User: The target is peptide-methionine (R)-S-oxide reductase: MSYPDQRTADEWRAVLSKEQFRILREKGTEAPYSGKYDKFFSDSGVYTCAGCNAPLYKASHKFKSGCGWPAYFDSIPGAVTRHEDNSLGMARTEIVCSNCGGHLGHVFKGEGYPTPTDERHCVNSVSLNFSPEDKPVQEEKKDNAPETT
The starting minibinder is: NPYDEILKVVKEAEKELEKIIKEFRKIFKKYGMQHEEQNDINMLLLYIRSFLSKLRHEVEELKNQ

Folding the sequences together gives this model.
Amino acid sequence: MSYPDQRTADEWRAVLSKEQFRILREKGTEAPYSGKYDKFFSDSGVYTCAGCNAPLYKASHKFKSGCGWPAYFDSIPGAVTRHEDNSLGMARTEIVCSNCGGHLGHVFKGEGYPTPTDERHCVNSVSLNFSPEDKPVQEEKKDNAPETT
Amino acid sequence: NPYDEILKVVKEAEKELEKIIKEFRKIFKKYGMQHEEQNDINMLLLYIRSFLSKLRHEVEELKNQ
Repeated sequence: MSYPDQRTADEWRAVLSKEQFRILREKGTEAPYSGKYDKFFSDSGVYTCAGCNAPLYKASHKFKSGCGWPAYFDSIPGAVTRHEDNSLGMARTEIVCSNCGGHLGHVFKGEGYPTPTDERHCVNSVSLNFSPEDKPVQEEKKDNAPETT
Repeated sequence: NPYDEILKVVKEAEKELEKIIKEFRKIFKKYGMQHEEQNDINMLLLYIRSFLSKLRHEVEELKNQ
């Protein structure tokens, strides 16, 4: 399967840190509780792919799971692609960035968290950057009209 | 060469971890454990596997200067 961003491994090595490459391109997993987004929460903003900058998750998708990795109950539509992962008989669903194929982590279902879905995207912080959505554009924030998204 | 000896140990540890992962699967199946009960254990096993691979690569880099 081809992705819109088709950089080669060498091209990725030129722009990614060693750890980013290991996780995004070689399907690595960061240590639990170590990632900068594990306990980070924001009222607004967007998490983007650390490799290709594609938007992946809204701040509102993030929830506290206690598992040691950032957890999201949903993604931006079309942003994440799922693959079956049956290596060595472990049945898991890998999730990758739809734009570049960068490894994000895994998605689980049916865990009973008090969230709007029955899913948990368990994602490496190293695979993500965070972009604050609001630069309060003063006219948009000062108007009497409520903003929704 | 000390890096060759270290690499041998790390590669053996990787082989033993794969055996351990298979044993975890047998236990999960034997007791009919729910996916929810397995998920966090499997994520920790994935981390351990990923870290051993990282360790092997770091030692390989040190060997090659």
Where do they meet?

Advisor: The binder's second helix lies across target loops and strands, meeting hydrophobic Pro32, Trp69 and Phe108 and charged Glu19, Arg22, Arg92, Glu111 and Arg120. Its first helix reaches the target's Gly89 and Met90. All structures and outcomes here are computed predictions, untested by experiment.

User: In that second helix, Tyr47 rests against target Glu30, Ala31 and Pro32. Does leucine in place of Tyr47 enhance predicted affinity?

Advisor: No, predicted affinity is greatly diminished. No reliable binding arrangement emerges; leucine probably cannot cover this loop as a broad ring does.

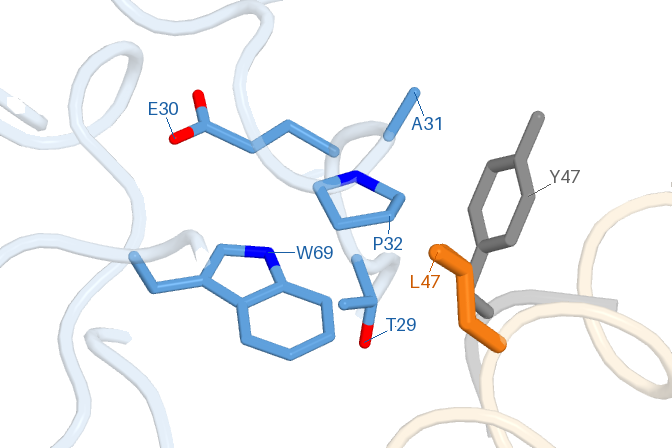
Leucine (orange) in place of binder Tyr47 (gray), with target Glu30, Ala31 and Pro32 (blue). The close-ups each come from a single predicted structure, whose polar contacts are dashed; the text goes by what most predictions agree on, which may be fewer bonds.

User: Binder Lys54 forms a salt bridge with target Glu19 and lies against Arg22. Would weaker binding be expected with glutamine in its place?

Advisor: Yes, far weaker binding is expected. The mutant's placement is uncertain, but losing the attraction to Glu19 is a plausible cause.

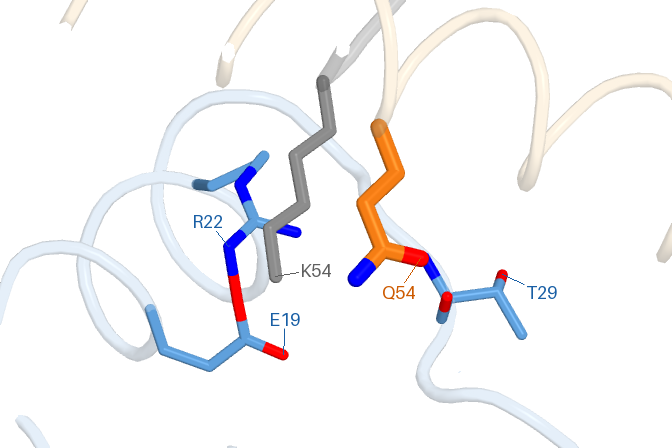
Glutamine in place of binder Lys54, with target Glu19 and Arg22.

User: Binder Leu46 touches target Arg92. Compare tyrosine in place of Leu46 with the start: which is predicted to bind more tightly?

Advisor: The start, by a wide margin. The mutant has no dependable modelled position, perhaps because the ring is too bulky beside Arg92.

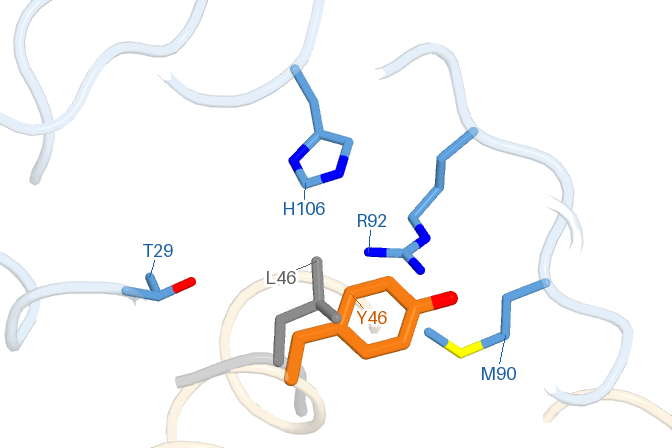
Tyrosine in place of binder Leu46, overlaid on the earlier pose, with target Thr29, Arg92 and His106.

User: Binder Leu44 contacts target Pro32. With phenylalanine in its place, which way does binding move?

Advisor: No change is predicted, so leucine stays. The ring reaches target Trp69 as well as Pro32, without evident benefit.

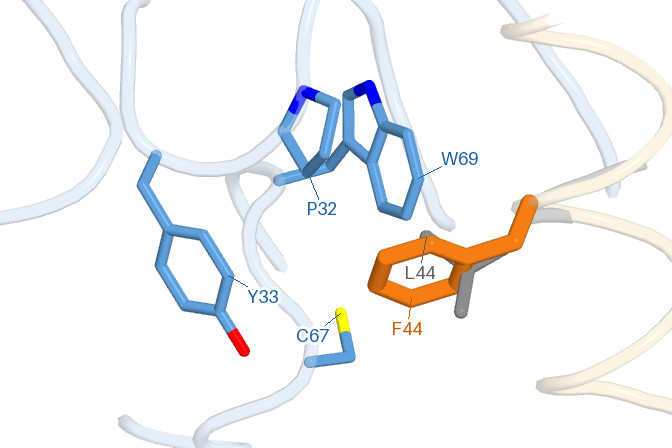
Phenylalanine in place of binder Leu44, with target Pro32 and Trp69.

User: Binder Glu36, early in the second helix, only grazes target Glu111. Does lysine in place of Glu36 enhance predicted affinity?

Advisor: Yes, predicted affinity is enhanced, making this the best design so far. Lys36 lies against target Glu111 and Tyr113. Reversing the charge probably suits this acidic loop.

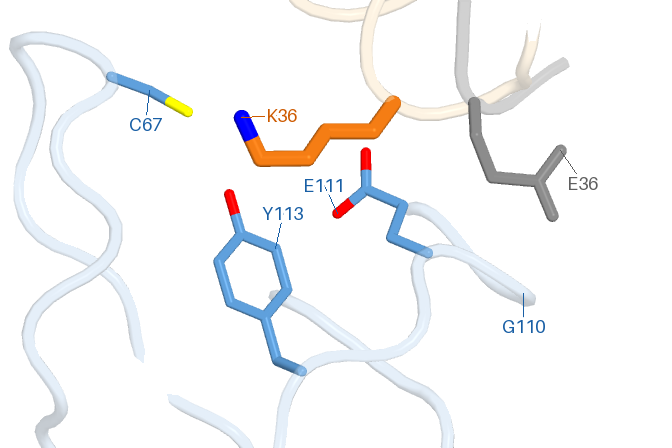
Lysine in place of binder Glu36, with target Glu111 and Tyr113.

User: Binder Asn39 touches target Phe108 and hydrogen-bonds to Glu111. With Lys36 kept, would weaker binding be expected with tryptophan in place of Asn39?

Advisor: Yes, much weaker binding is predicted. No convincing complex emerges. Tryptophan may be too large to reproduce asparagine's polar contact.

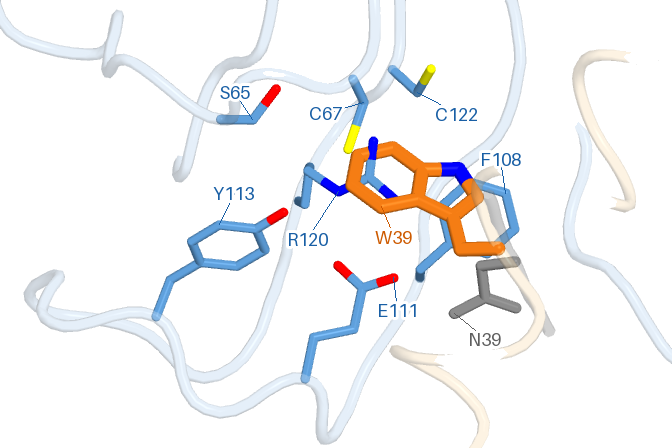
Tryptophan in place of binder Asn39, overlaid on the earlier pose, with target Phe108, Glu111 and Arg120.

User: Binder Lys54 still meets target Glu19 and Arg22. Which is expected to bind more tightly, the mutant with tyrosine in its place or the best design so far?

Advisor: The best design so far is predicted to. Tyrosine keeps contact with Arg22 but loses the salt bridge, which suggests, as glutamine does, that the charge matters. Binder Asn42 also shifts from target Leu88 to Met90.

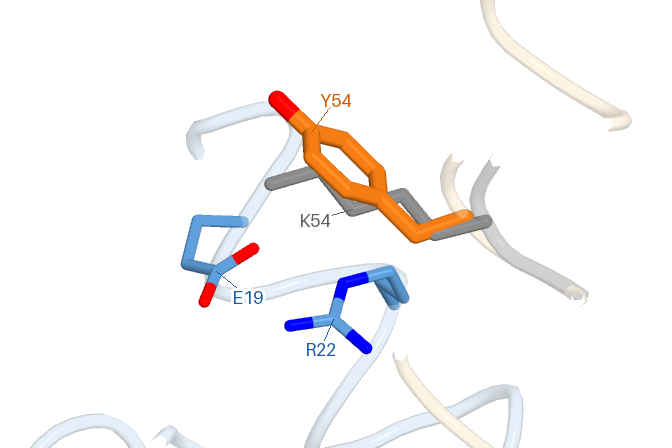
Tyrosine in place of binder Lys54, with target Glu19 and Arg22.

User: Binder Leu46 now sits against target Leu88 and Arg92. In which direction does aspartate in place of Leu46 move binding?

Advisor: Upward: predicted binding improves, and the mutation is kept alongside Lys36. Asp46 touches target Thr29 and forms a salt bridge with Arg92, while binder Leu44 gains contact with target Trp69. A short acid likely complements the arginine better than a hydrocarbon does.

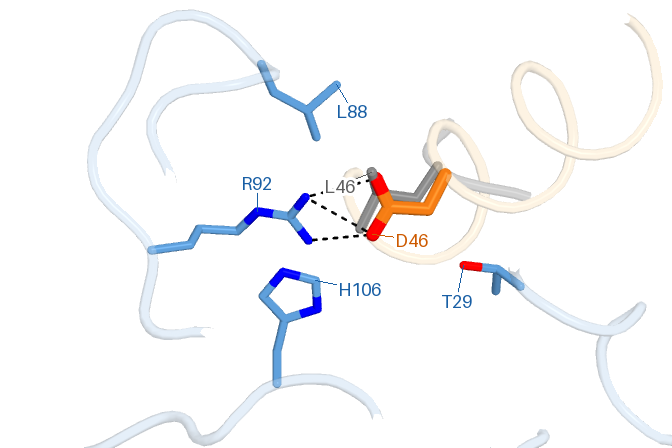
Aspartate in place of binder Leu46, with target Thr29, Leu88 and Arg92.

User: Binder Asn39 retains its contacts with target Phe108 and Glu111. Does methionine in place of Asn39 enhance predicted affinity over the best design so far?

Advisor: No, computed affinity falls steeply. Methionine touches target Met90, Arg92 and Phe108 but loses the hydrogen bond to Glu111, and binder Met43 loses contact with target Cys122. Together with the tryptophan result, this suggests a need for a compact polar residue.

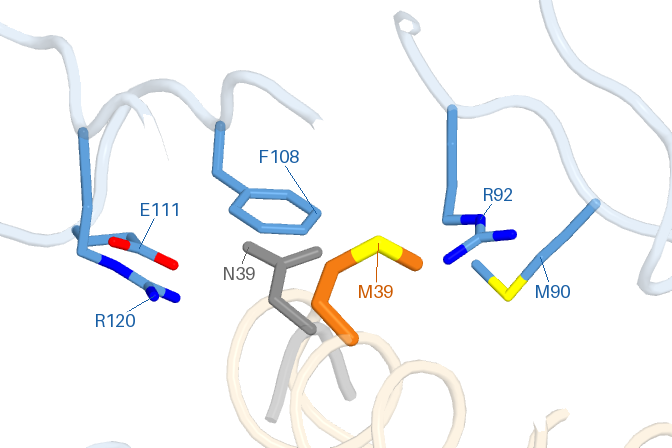
Methionine in place of binder Asn39, with target Met90, Arg92, Phe108 and Glu111.

User: Binder Tyr47 covers the target loop from Glu30 to Pro32. Would weaker binding be expected with glycine in its place?

Advisor: Yes, a large loss is predicted. Only a faint contact with target Thr29 is left. Glycine removes the packing surface and may also loosen the helix.

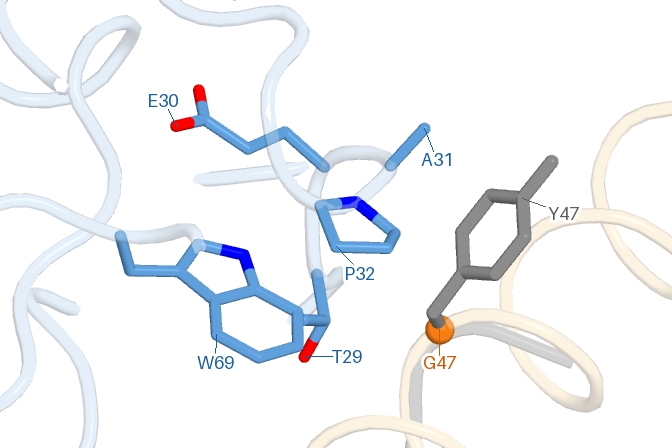
Glycine in place of binder Tyr47, with target Thr29, Glu30, Ala31 and Pro32.

User: Binder Asp46 touches target Thr29 and pairs with Arg92. Compare serine in place of Asp46 with the best design so far: which is expected to bind more tightly?

Advisor: The design with aspartate, according to the predictions. Serine still touches Thr29 and hydrogen-bonds to Arg92, but a neutral hydroxyl is probably a poorer partner than a carboxylate. Binder Leu44 also loses target Trp69.

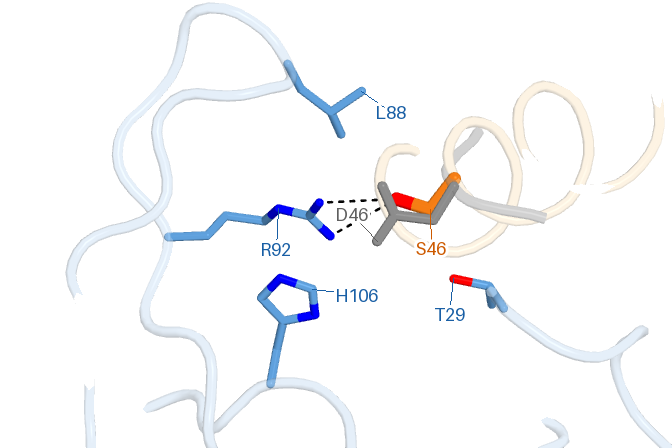
Serine in place of binder Asp46, with target Thr29 and Arg92.

User: Which way does binding move with tryptophan in place of Tyr47, whose ring meets target Glu30, Ala31 and Pro32?

Advisor: Predicted binding stays about level, so tyrosine remains. Tryptophan covers the same residues. Set against leucine and glycine, this points to a broad aromatic face as the useful feature.

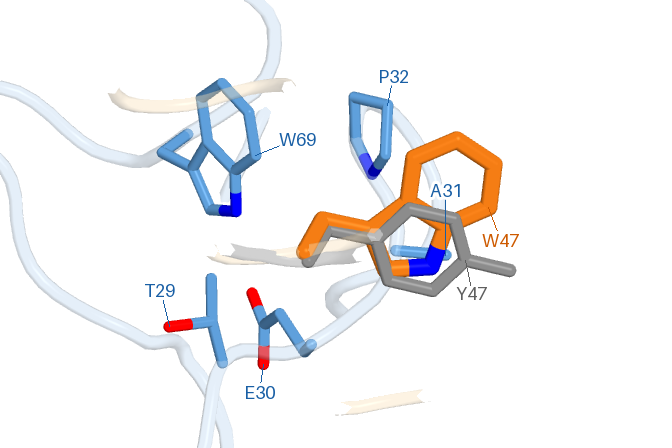
Tryptophan in place of binder Tyr47, with target Glu30, Ala31 and Pro32.

User: Binder Met43 nestles among target Trp69, His106, Phe108 and Cys122. Does tyrosine in place of Met43 enhance predicted affinity?

Advisor: No, modelled affinity is sharply diminished. Tyrosine keeps those neighbours, adds target Thr29 and hydrogen-bonds to the Cys122 backbone, so the contacts do not explain the loss. A rigid ring may fit less comfortably than flexible methionine.

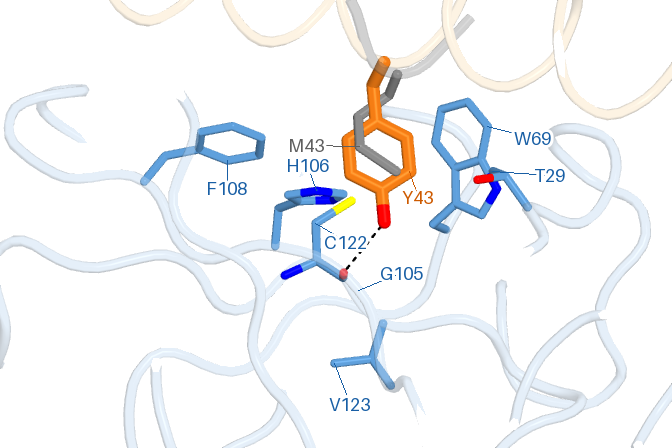
Tyrosine in place of binder Met43, with target Trp69, His106, Phe108 and Cys122.

User: Arg25, in the binder's first helix, touches target Gly89 and Met90 and hydrogen-bonds to the Gly89 backbone. Would weaker binding be expected with glutamine in its place?

Advisor: No, better binding is expected, and Gln25 joins the best design so far. It retains only the Met90 contact, which leaves the gain unexplained.

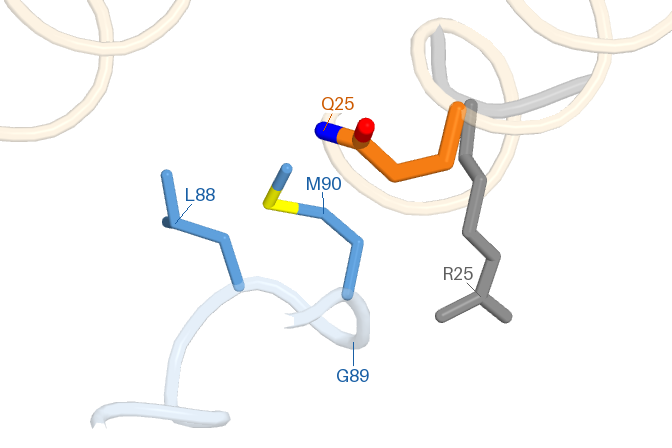
Glutamine in place of binder Arg25, with target Gly89 and Met90.

User: Binder His35 just brushes target Lys109 and Glu111. Which is expected to bind more tightly, the mutant with proline in its place or the best design so far?

Advisor: Neither; they look equivalent in the predictions, and histidine stays. Proline merely skims target Lys109, Gly110 and Glu111. It is probably tolerated because it sits near the beginning of the helix.

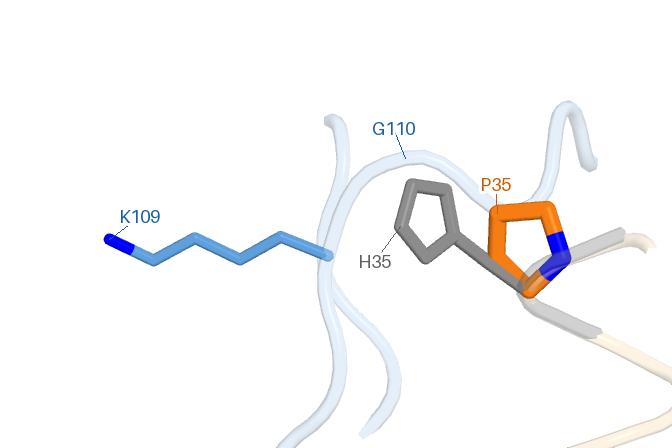
Proline in place of binder His35, with target Lys109 and Gly110.

User: Binder Asn42 leans on target Leu88. In which direction does proline in place of Asn42 move binding?

Advisor: Downward: predicted binding deteriorates greatly. Proline meets target Met90 and Arg92 instead, and the contacts of binder Gln25, Phe28 and Arg49 shift. Deeper in a helix, proline breaks backbone hydrogen bonding, which may distort the binding face.

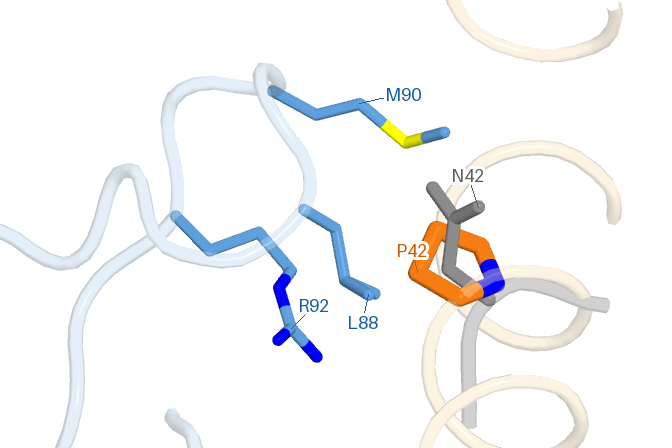
Proline in place of binder Asn42, with target Leu88, Met90 and Arg92.

User: Which design ranks best overall?

Advisor: The one carrying Gln25, Lys36 and Asp46, which has a confidently modelled interface and is predicted to bind far better than the start: NPYDEILKVVKEAEKELEKIIKEFQKIFKKYGMQHKEQNDINMLLDYIRSFLSKLRHEVEELKNQ

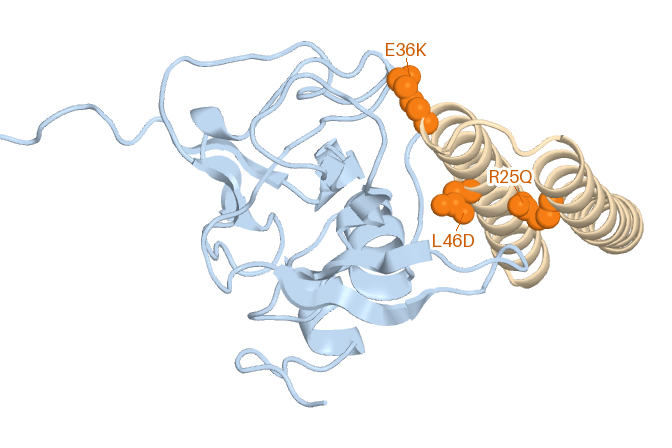
The final complex, with the target pale blue, the binder pale orange and side chains that differ from the start as orange spheres.

User: What does this target want from a binder?

Advisor: The predictions favor a second helix with flexible methionine at 43 against target Trp69, Phe108 and Cys122, an aromatic ring at 47 over the target's Pro32 loop, and asparagine at 39 bonding to target Glu111. Around these, they favor complementary charges: lysine at 36 near target Glu111, aspartate at 46 for target Arg92, and lysine at 54 for target Glu19. In the first helix, glutamine is preferred to arginine at 25.

Binder positions 35 and 44 appear more forgiving. The predictions argue against bulky rings at 39, 43 and 46, methionine at 39, smaller nonaromatic residues at 47, neutral replacements at 54, and proline within the body of the binding helix.